Our starting design is a nanobody of 121 residues, set against an EF-hand domain pair from Streptomyces.

The target: MTTLDPALKAVTDQMRIIGDADGDGRIDIEEFLAALKGIGIDRAHAQRAFEEADKDRDGALGYEEAVTAAWKALQ

The starting nanobody: QVQLVETGGGLVQPGGSLRLSCTASGYTADEYTENWVRQAPGKGLEWLSGIDSDDGSTYYVDSVKGRFTISRDNAKNTLYLQMNSLQPDDTAVYFCARIDYEGPYYSYTYWGQGTQVTVSS

Here is the predicted structure of the unmutated complex.
């Protein structure tokens, strides 16, 4: 079994918790930026990752989209 | 299933310190994280810090870096949050949260009951 990257787990934890707080599982750009900063990803990099993932340009990502975007930003 | 119980909250003056504890009981998954989360009055949940079961890596939100320290005692199955230099803005209910993992997209969250921390002169 493949063990998950600790940084990915940290991001996933934050996205899960934020999604629970919002009630609809959506993560807005400010929440996303704060989560990634907490694991050492700078604001500019995190903002680009969010904007690339936000294809609808509605300013929010679903939980799985947010985790995927954050994972790509860690690469 | 996992049950979590927090203790250690209370009233402190600005600049003070508290240590929160979270004792877990029940079934333990192979891969999990443990987290501290808080909710200030009228606000949403804010993730503060996490620790990984596999390698002990720790993570912090910027607002608490250098002031808060997450740790755990495996023998007691207890998670800690040492909080120093507390300020009124740290006033909140603090929760421990354990997240059990099944791959990167599937997780299950267990919550404690919360413990109140009030920072006021």
């Amino acid at each position: 079994m493949t063990t998950l990257d600790p940084a990915l787990k940290a991001v996933t934890d934050q996205m899960r918790i934020i999604g629970d707080a919002d009630g609809d599982g959506r993560i807005d750009i400010e929440e996303f930026l704060a989560a990634l900063k907490g694991i050492g990803i700078d604001r500019a990099h995190a903002q680009r990752a969010f904007e690339e993932a936000d294809k609808d340009r509605d300013g929010a990502l679903g939980y799985e989209e947010a985790v995927t975007a954050a994972w790509k930003a860690l690469q | 299933q996992v049950q979590l119980v927090e203790t250690g909250g209370g009233l402190v003056q600005p600049g003070g310190s508290l240590r929160l504890s979270c004792t877990a009981s029940g079934y333990t998954a192979d891969e999990y994280t443990e987290n501290w989360v808080r909710q200030a009055p009228g606000k949403g949940l804010e993730w503060l810090s996490g620790i990984d079961s596999d390698d002990g890596s720790t993570y912090y939100v910027d607002s608490v870096k250098g002031r808060f320290t997450i740790s755990r005692d495996n023998a007691k199955n207890t998670l800690y949050l040492q909080m120093n230099s507390l300020q009124p803005d740290d006033t909140a209910v603090y929760f421990c949260a354990r997240i059990d993992y099944e791959g990167p997209y599937y997780s299950y969250t267990y919550w404690g009951q919360g413990t109140q921390v009030t920072v006021s002169s």

Numbering runs sequentially along each chain, without an antibody scheme. Nothing here has been assayed: the structures and all effects on binding are a model's predictions.

The nanobody lies along the target's first helix. Its E31, D52 and D54 form salt bridges with target K9, while its T33, N35 and Y101 hydrogen-bond to target D13. Framework residues V37, W47 and W111 gather around target I17, and CDR3 reaches across to target V67 and T68. Each mutant is built on the current lead and compared with it.

## Mutant 1: S57F and I99Y

Binder S57 grazes target P6, and binder I99 rests against target D13. Making both aromatic is strongly disfavored by the calculation. No reliable pose emerges, so crowding near the helix is only a guess.

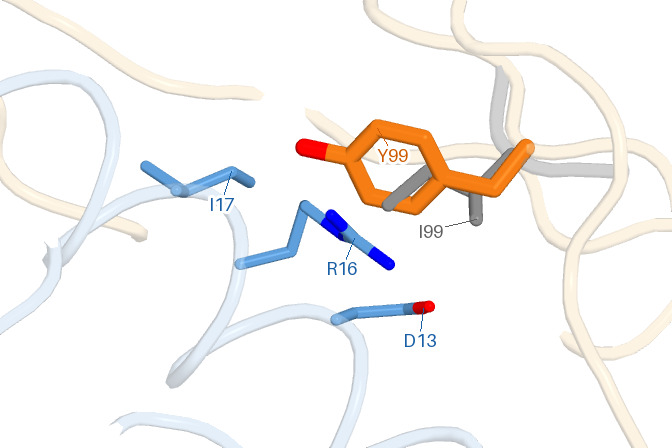
I99Y overlaid on the earlier pose, with the old side chain gray, the new one orange, and target D13, R16 and I17 blue. Throughout, dashed lines are the polar contacts of just the one model drawn; the discussion ignores those that don't recur across predictions.

## Mutant 2: D52K and G103F

D52K reverses a charge that pairs with target K9, beside P6, and G103F enlarges a glycine that skims target L4. The calculation heavily disfavors the pair. It cannot place the binder with confidence, though a lysine facing target K9 would plausibly be repelled.

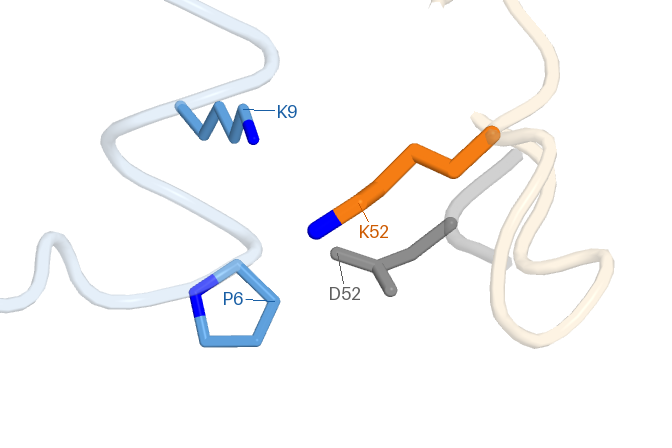
D52K beside target P6 and K9.

## Mutant 3: Y59F and G103D

Binder Y59, which touches target P6, A10 and I39 and hydrogen-bonds to the A7 backbone, loses its hydroxyl. Binder G103, at the edge of target L4, becomes aspartate.

This mutant is strongly favored by the calculation and becomes the current lead. F59 gives up the hydrogen bond but lies against all four target residues, while D103 still hardly reaches L4. Elsewhere, binder I99 gains contact with target I17, and binder Y105 with target E64. Phenylalanine may suit its nonpolar patch, or replacing a flexible glycine may settle CDR3; we cannot separate the two.

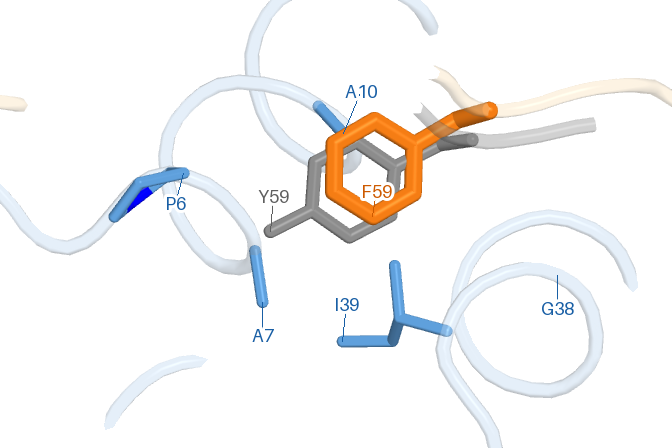
Y59F among target P6, A7, A10, G38 and I39.

## Mutant 4: D52Y and Y108E

Tyrosine replaces binder D52, a partner of target K9, and glutamate replaces binder Y108, which has no lasting target contact. The result is sharply disfavored. Y52 leans on target K9 and A10 without the salt bridge, and E108 stays unengaged. Binder Y101 also loses its bond to the K9 backbone, and binder P104 leaves target W71. Ring packing seems a poor substitute for charge pairing.

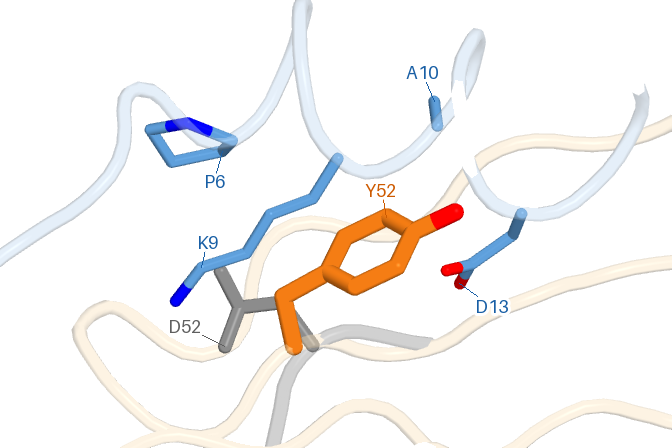
D52Y with target P6, K9, A10 and D13.

## Mutant 5: D52Y and E102Y

The same edit beside target P6 and K9 now comes with a tyrosine for binder E102, which makes no consistent contact. The calculation disfavors this by a wide margin. There is no trustworthy pose to inspect, but the missing salt bridge is a reasonable suspect.

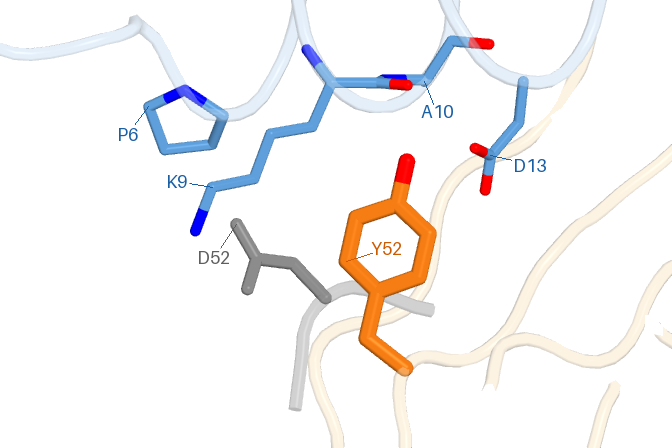
D52Y facing target P6, K9, A10 and D13.

## Mutant 6: F59Y and P104M

F59Y returns the hydroxyl to the ring lying on target P6, A7, A10 and I39. P104M replaces a proline that, in the current lead, touches target L4, L8 and W71.

The calculation favors this mutant, so it takes over as the current lead, keeping D103. Y59 touches only target A10 and I39, without recovering its original hydrogen bond. M104 keeps target L8 and W71 and trades L4 for V67. A longer, flexible side chain may fit this hydrophobic patch between helices better, although the edit at 59 could contribute.

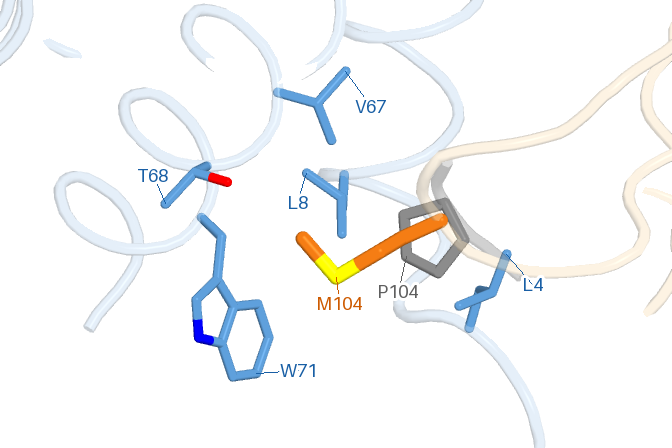
P104M among target L4, L8, V67, T68 and W71.

## Mutant 7: D52P and S57H

Both edits fall in CDR2, where D52 contacts target P6 and K9, and S57 just brushes P6. Together they are strongly disfavored. P52 keeps only the P6 contact, and H57 finds no stable partner. Binder D54 also loses its salt bridge to target K9, and binder D55 leaves P6, suggesting that proline distorts the loop.

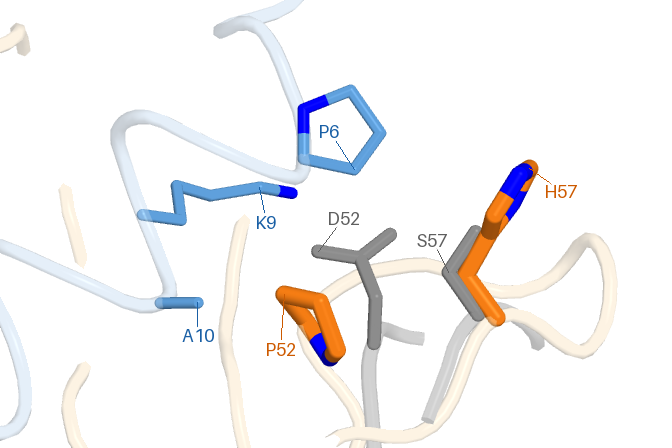
D52P and S57H near target P6, K9 and A10.

## Mutant 8: E31Y and D52Y

Two of the binder's acids around target K9 become tyrosines. One, E31, also touches target T3 and L4 and bonds to the L4 backbone. The calculation heavily disfavors the exchange. Y31 disengages and Y52 merely rests on K9, so the likely cost is two salt bridges and the hold on the target's N-terminal loop.

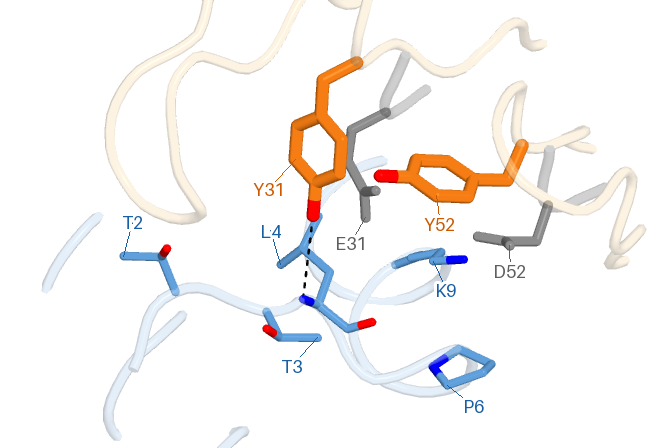
E31Y and D52Y with target T3, L4, P6 and K9.

## Mutant 9: Y101W and Y105W

Two CDR3 tyrosines become tryptophans. Y101 sits on target L4, K9 and T12, hydrogen-bonding to the D13 side chain and the backbones of K9 and D13. Y105 lies on target E64 and V67 and bonds to T68.

The larger rings are strongly disfavored by the calculation. They keep their packing partners and the D13 side-chain bond, but the bonds to the backbone and T68 disappear. The tyrosine hydroxyls probably supply a geometry that tryptophan cannot copy.

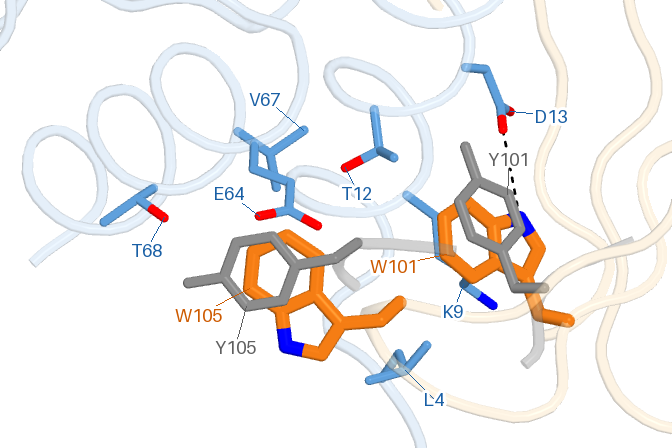
Y101W and Y105W with target L4, K9, T12, D13, E64, V67 and T68.

## Mutant 10: D103S and T109Y

Binder D103, scarcely touching target L4, becomes serine, and binder T109, hydrogen-bonded to target D20, becomes tyrosine. This is sharply disfavored, with no dependable pose. Tyrosine may be too long to preserve that bond, or serine may alter the loop.

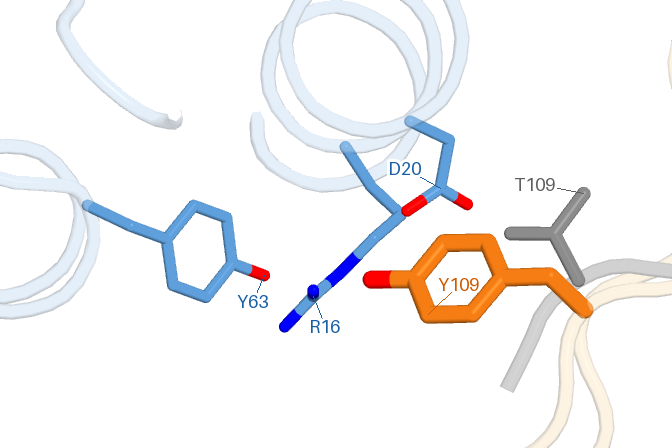
T109Y overlaid on the earlier pose, near target R16, D20 and Y63.

## Mutant 11: D52Y and I99T

D52Y, facing target P6 and K9, is paired with shrinking binder I99, which lies against target D13, R16 and I17. The calculation strongly disfavors the combination. Y52 contacts target K9 and A10, while T99 hardly reaches D13. Lost packing along the helix probably compounds the lost salt bridge.

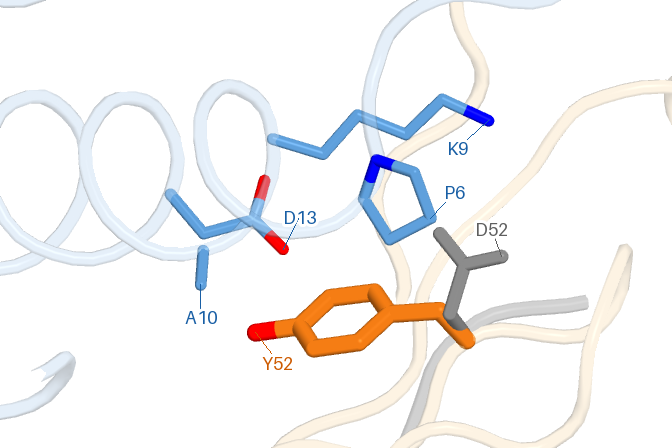
D52Y alongside target P6, K9, A10 and D13.

## Mutant 12: Y32F and T33V

Each edit removes a CDR1 hydroxyl. Y32 only grazes target K9, whereas T33 touches target K9 and D13 and hydrogen-bonds to the latter. The mutant is heavily disfavored. F32 remains peripheral, V33 keeps the packing without the bond, and binder E31 loses packing on target L4 and K9. Offering a carboxylate a methyl in place of a hydroxyl is a likely penalty.

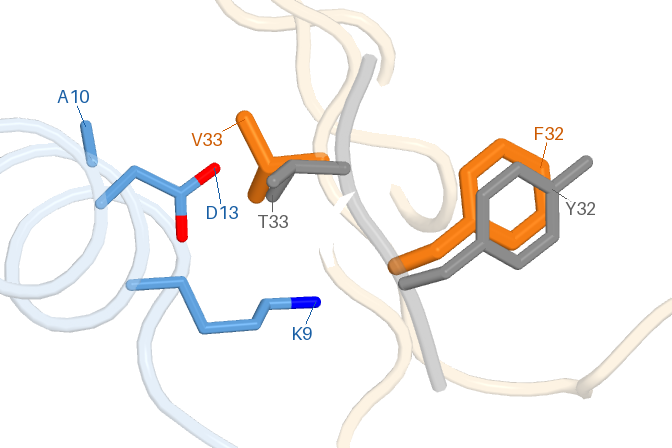
T33V and Y32F beside target K9, A10 and D13.

## Mutant 13: D52F and M104P

Phenylalanine replaces the binder aspartate at target P6 and K9, and proline replaces the methionine on target L8, V67 and W71. The calculation disfavors this by a large margin. The pose is uncertain, so we can only suspect losses at both patches.

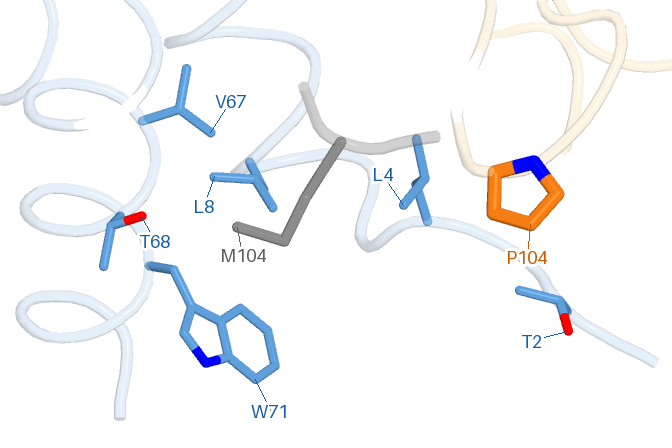
M104P overlaid on the earlier pose, with target L4, L8, V67 and W71.

## Mutant 14: D52Y and D103S

Here the binder gives up two aspartates, one paired with target K9 and one skimming target L4. The change is strongly disfavored. S103 stays marginal, and Y52 touches target P6 and even hydrogen-bonds to K9, but binder Y101 loses its K9 backbone bond. A neutral hydrogen bond apparently cannot stand in for the salt bridge.

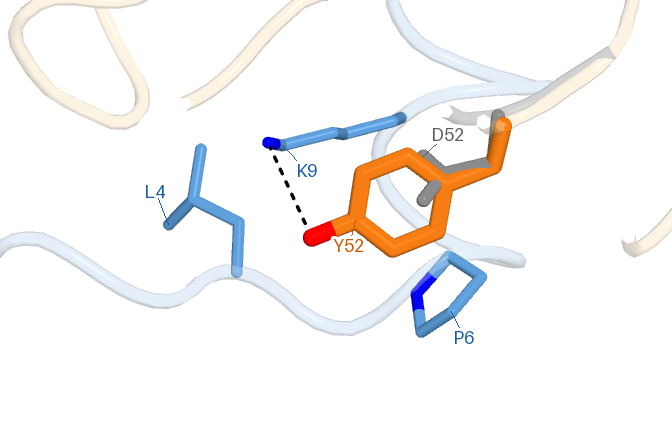
D52Y near target L4, P6 and K9.

## Mutant 15: I99K and Y105W

Lysine replaces binder I99 on target D13, R16 and I17, and tryptophan replaces binder Y105 on target E64, V67 and T68. The calculation sharply disfavors them. W105 retains its contacts, this time including the T68 bond. K99 gains a salt bridge to D13 but leaves R16 and I17, and binder S107 loses its bond to R16. The new charge pair seems not to repay that loss.

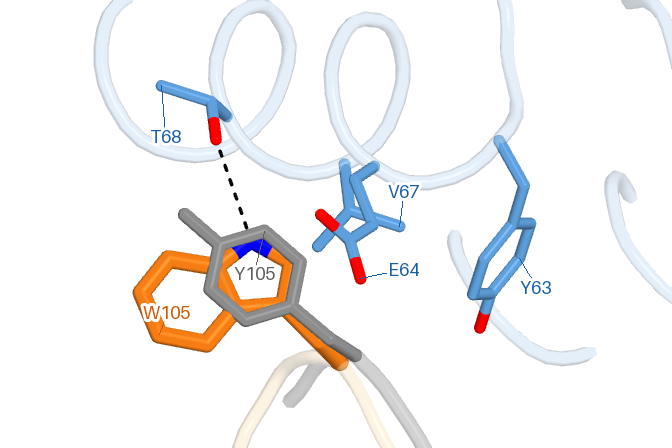
Y105W beside target Y63, E64, V67 and T68.

## Mutant 16: D52Y and M104P

These edits replace a salt-bridge partner of target K9 and the methionine against target L8, V67 and W71. They are strongly disfavored by the calculation. Y52 rests on target K9 and A10, P104 reaches only target L4, and binder Y101 loses its K9 backbone bond. Both the charged site and the hydrophobic patch appear to suffer.

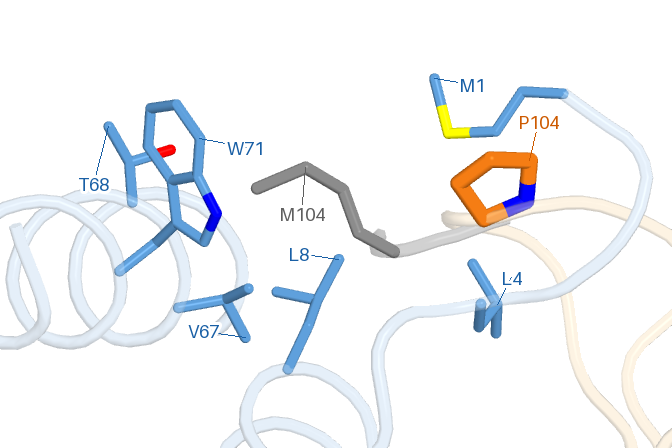
M104P among target L4, L8, V67, T68 and W71.

## What the target wants

The best design overall is mutant 6: QVQLVETGGGLVQPGGSLRLSCTASGYTADEYTENWVRQAPGKGLEWLSGIDSDDGSTYYVDSVKGRFTISRDNAKNTLYLQMNSLQPDDTAVYFCARIDYEDMYYSYTYWGQGTQVTVSS

It differs from the start by G103D and P104M and is strongly favored over it, with moderate confidence in the predicted interface. Neither edit is tested alone, and D103's own contacts explain no benefit.

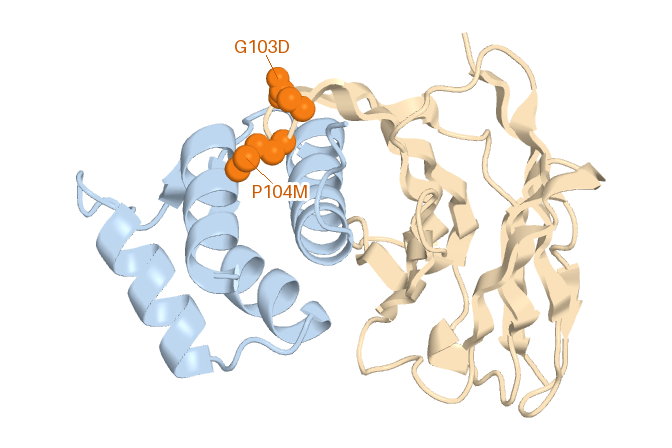
The final complex, with the target pale blue, the binder pale orange, and G103D and P104M as orange spheres.

The predictions favor acids at binder positions 31, 52 and 54 around target K9, and hydrogen-bond donors at binder T33 and Y101 facing target D13. They favor nonpolar packing along the helix, from binder I99 and the framework residues around target I17. In CDR3, the preferred combination has aspartate at 103, methionine at 104 against target L8, V67 and W71, and the hydroxyls of Y105 and T109 toward target T68 and D20.

What they disfavor most consistently is replacing binder D52, although a second edit accompanies every attempt. Mutants that remove bonded hydroxyls at 33 or 101, enlarge the CDR3 tyrosines, or put an aromatic, polar or charged side chain at 99 also fare poorly.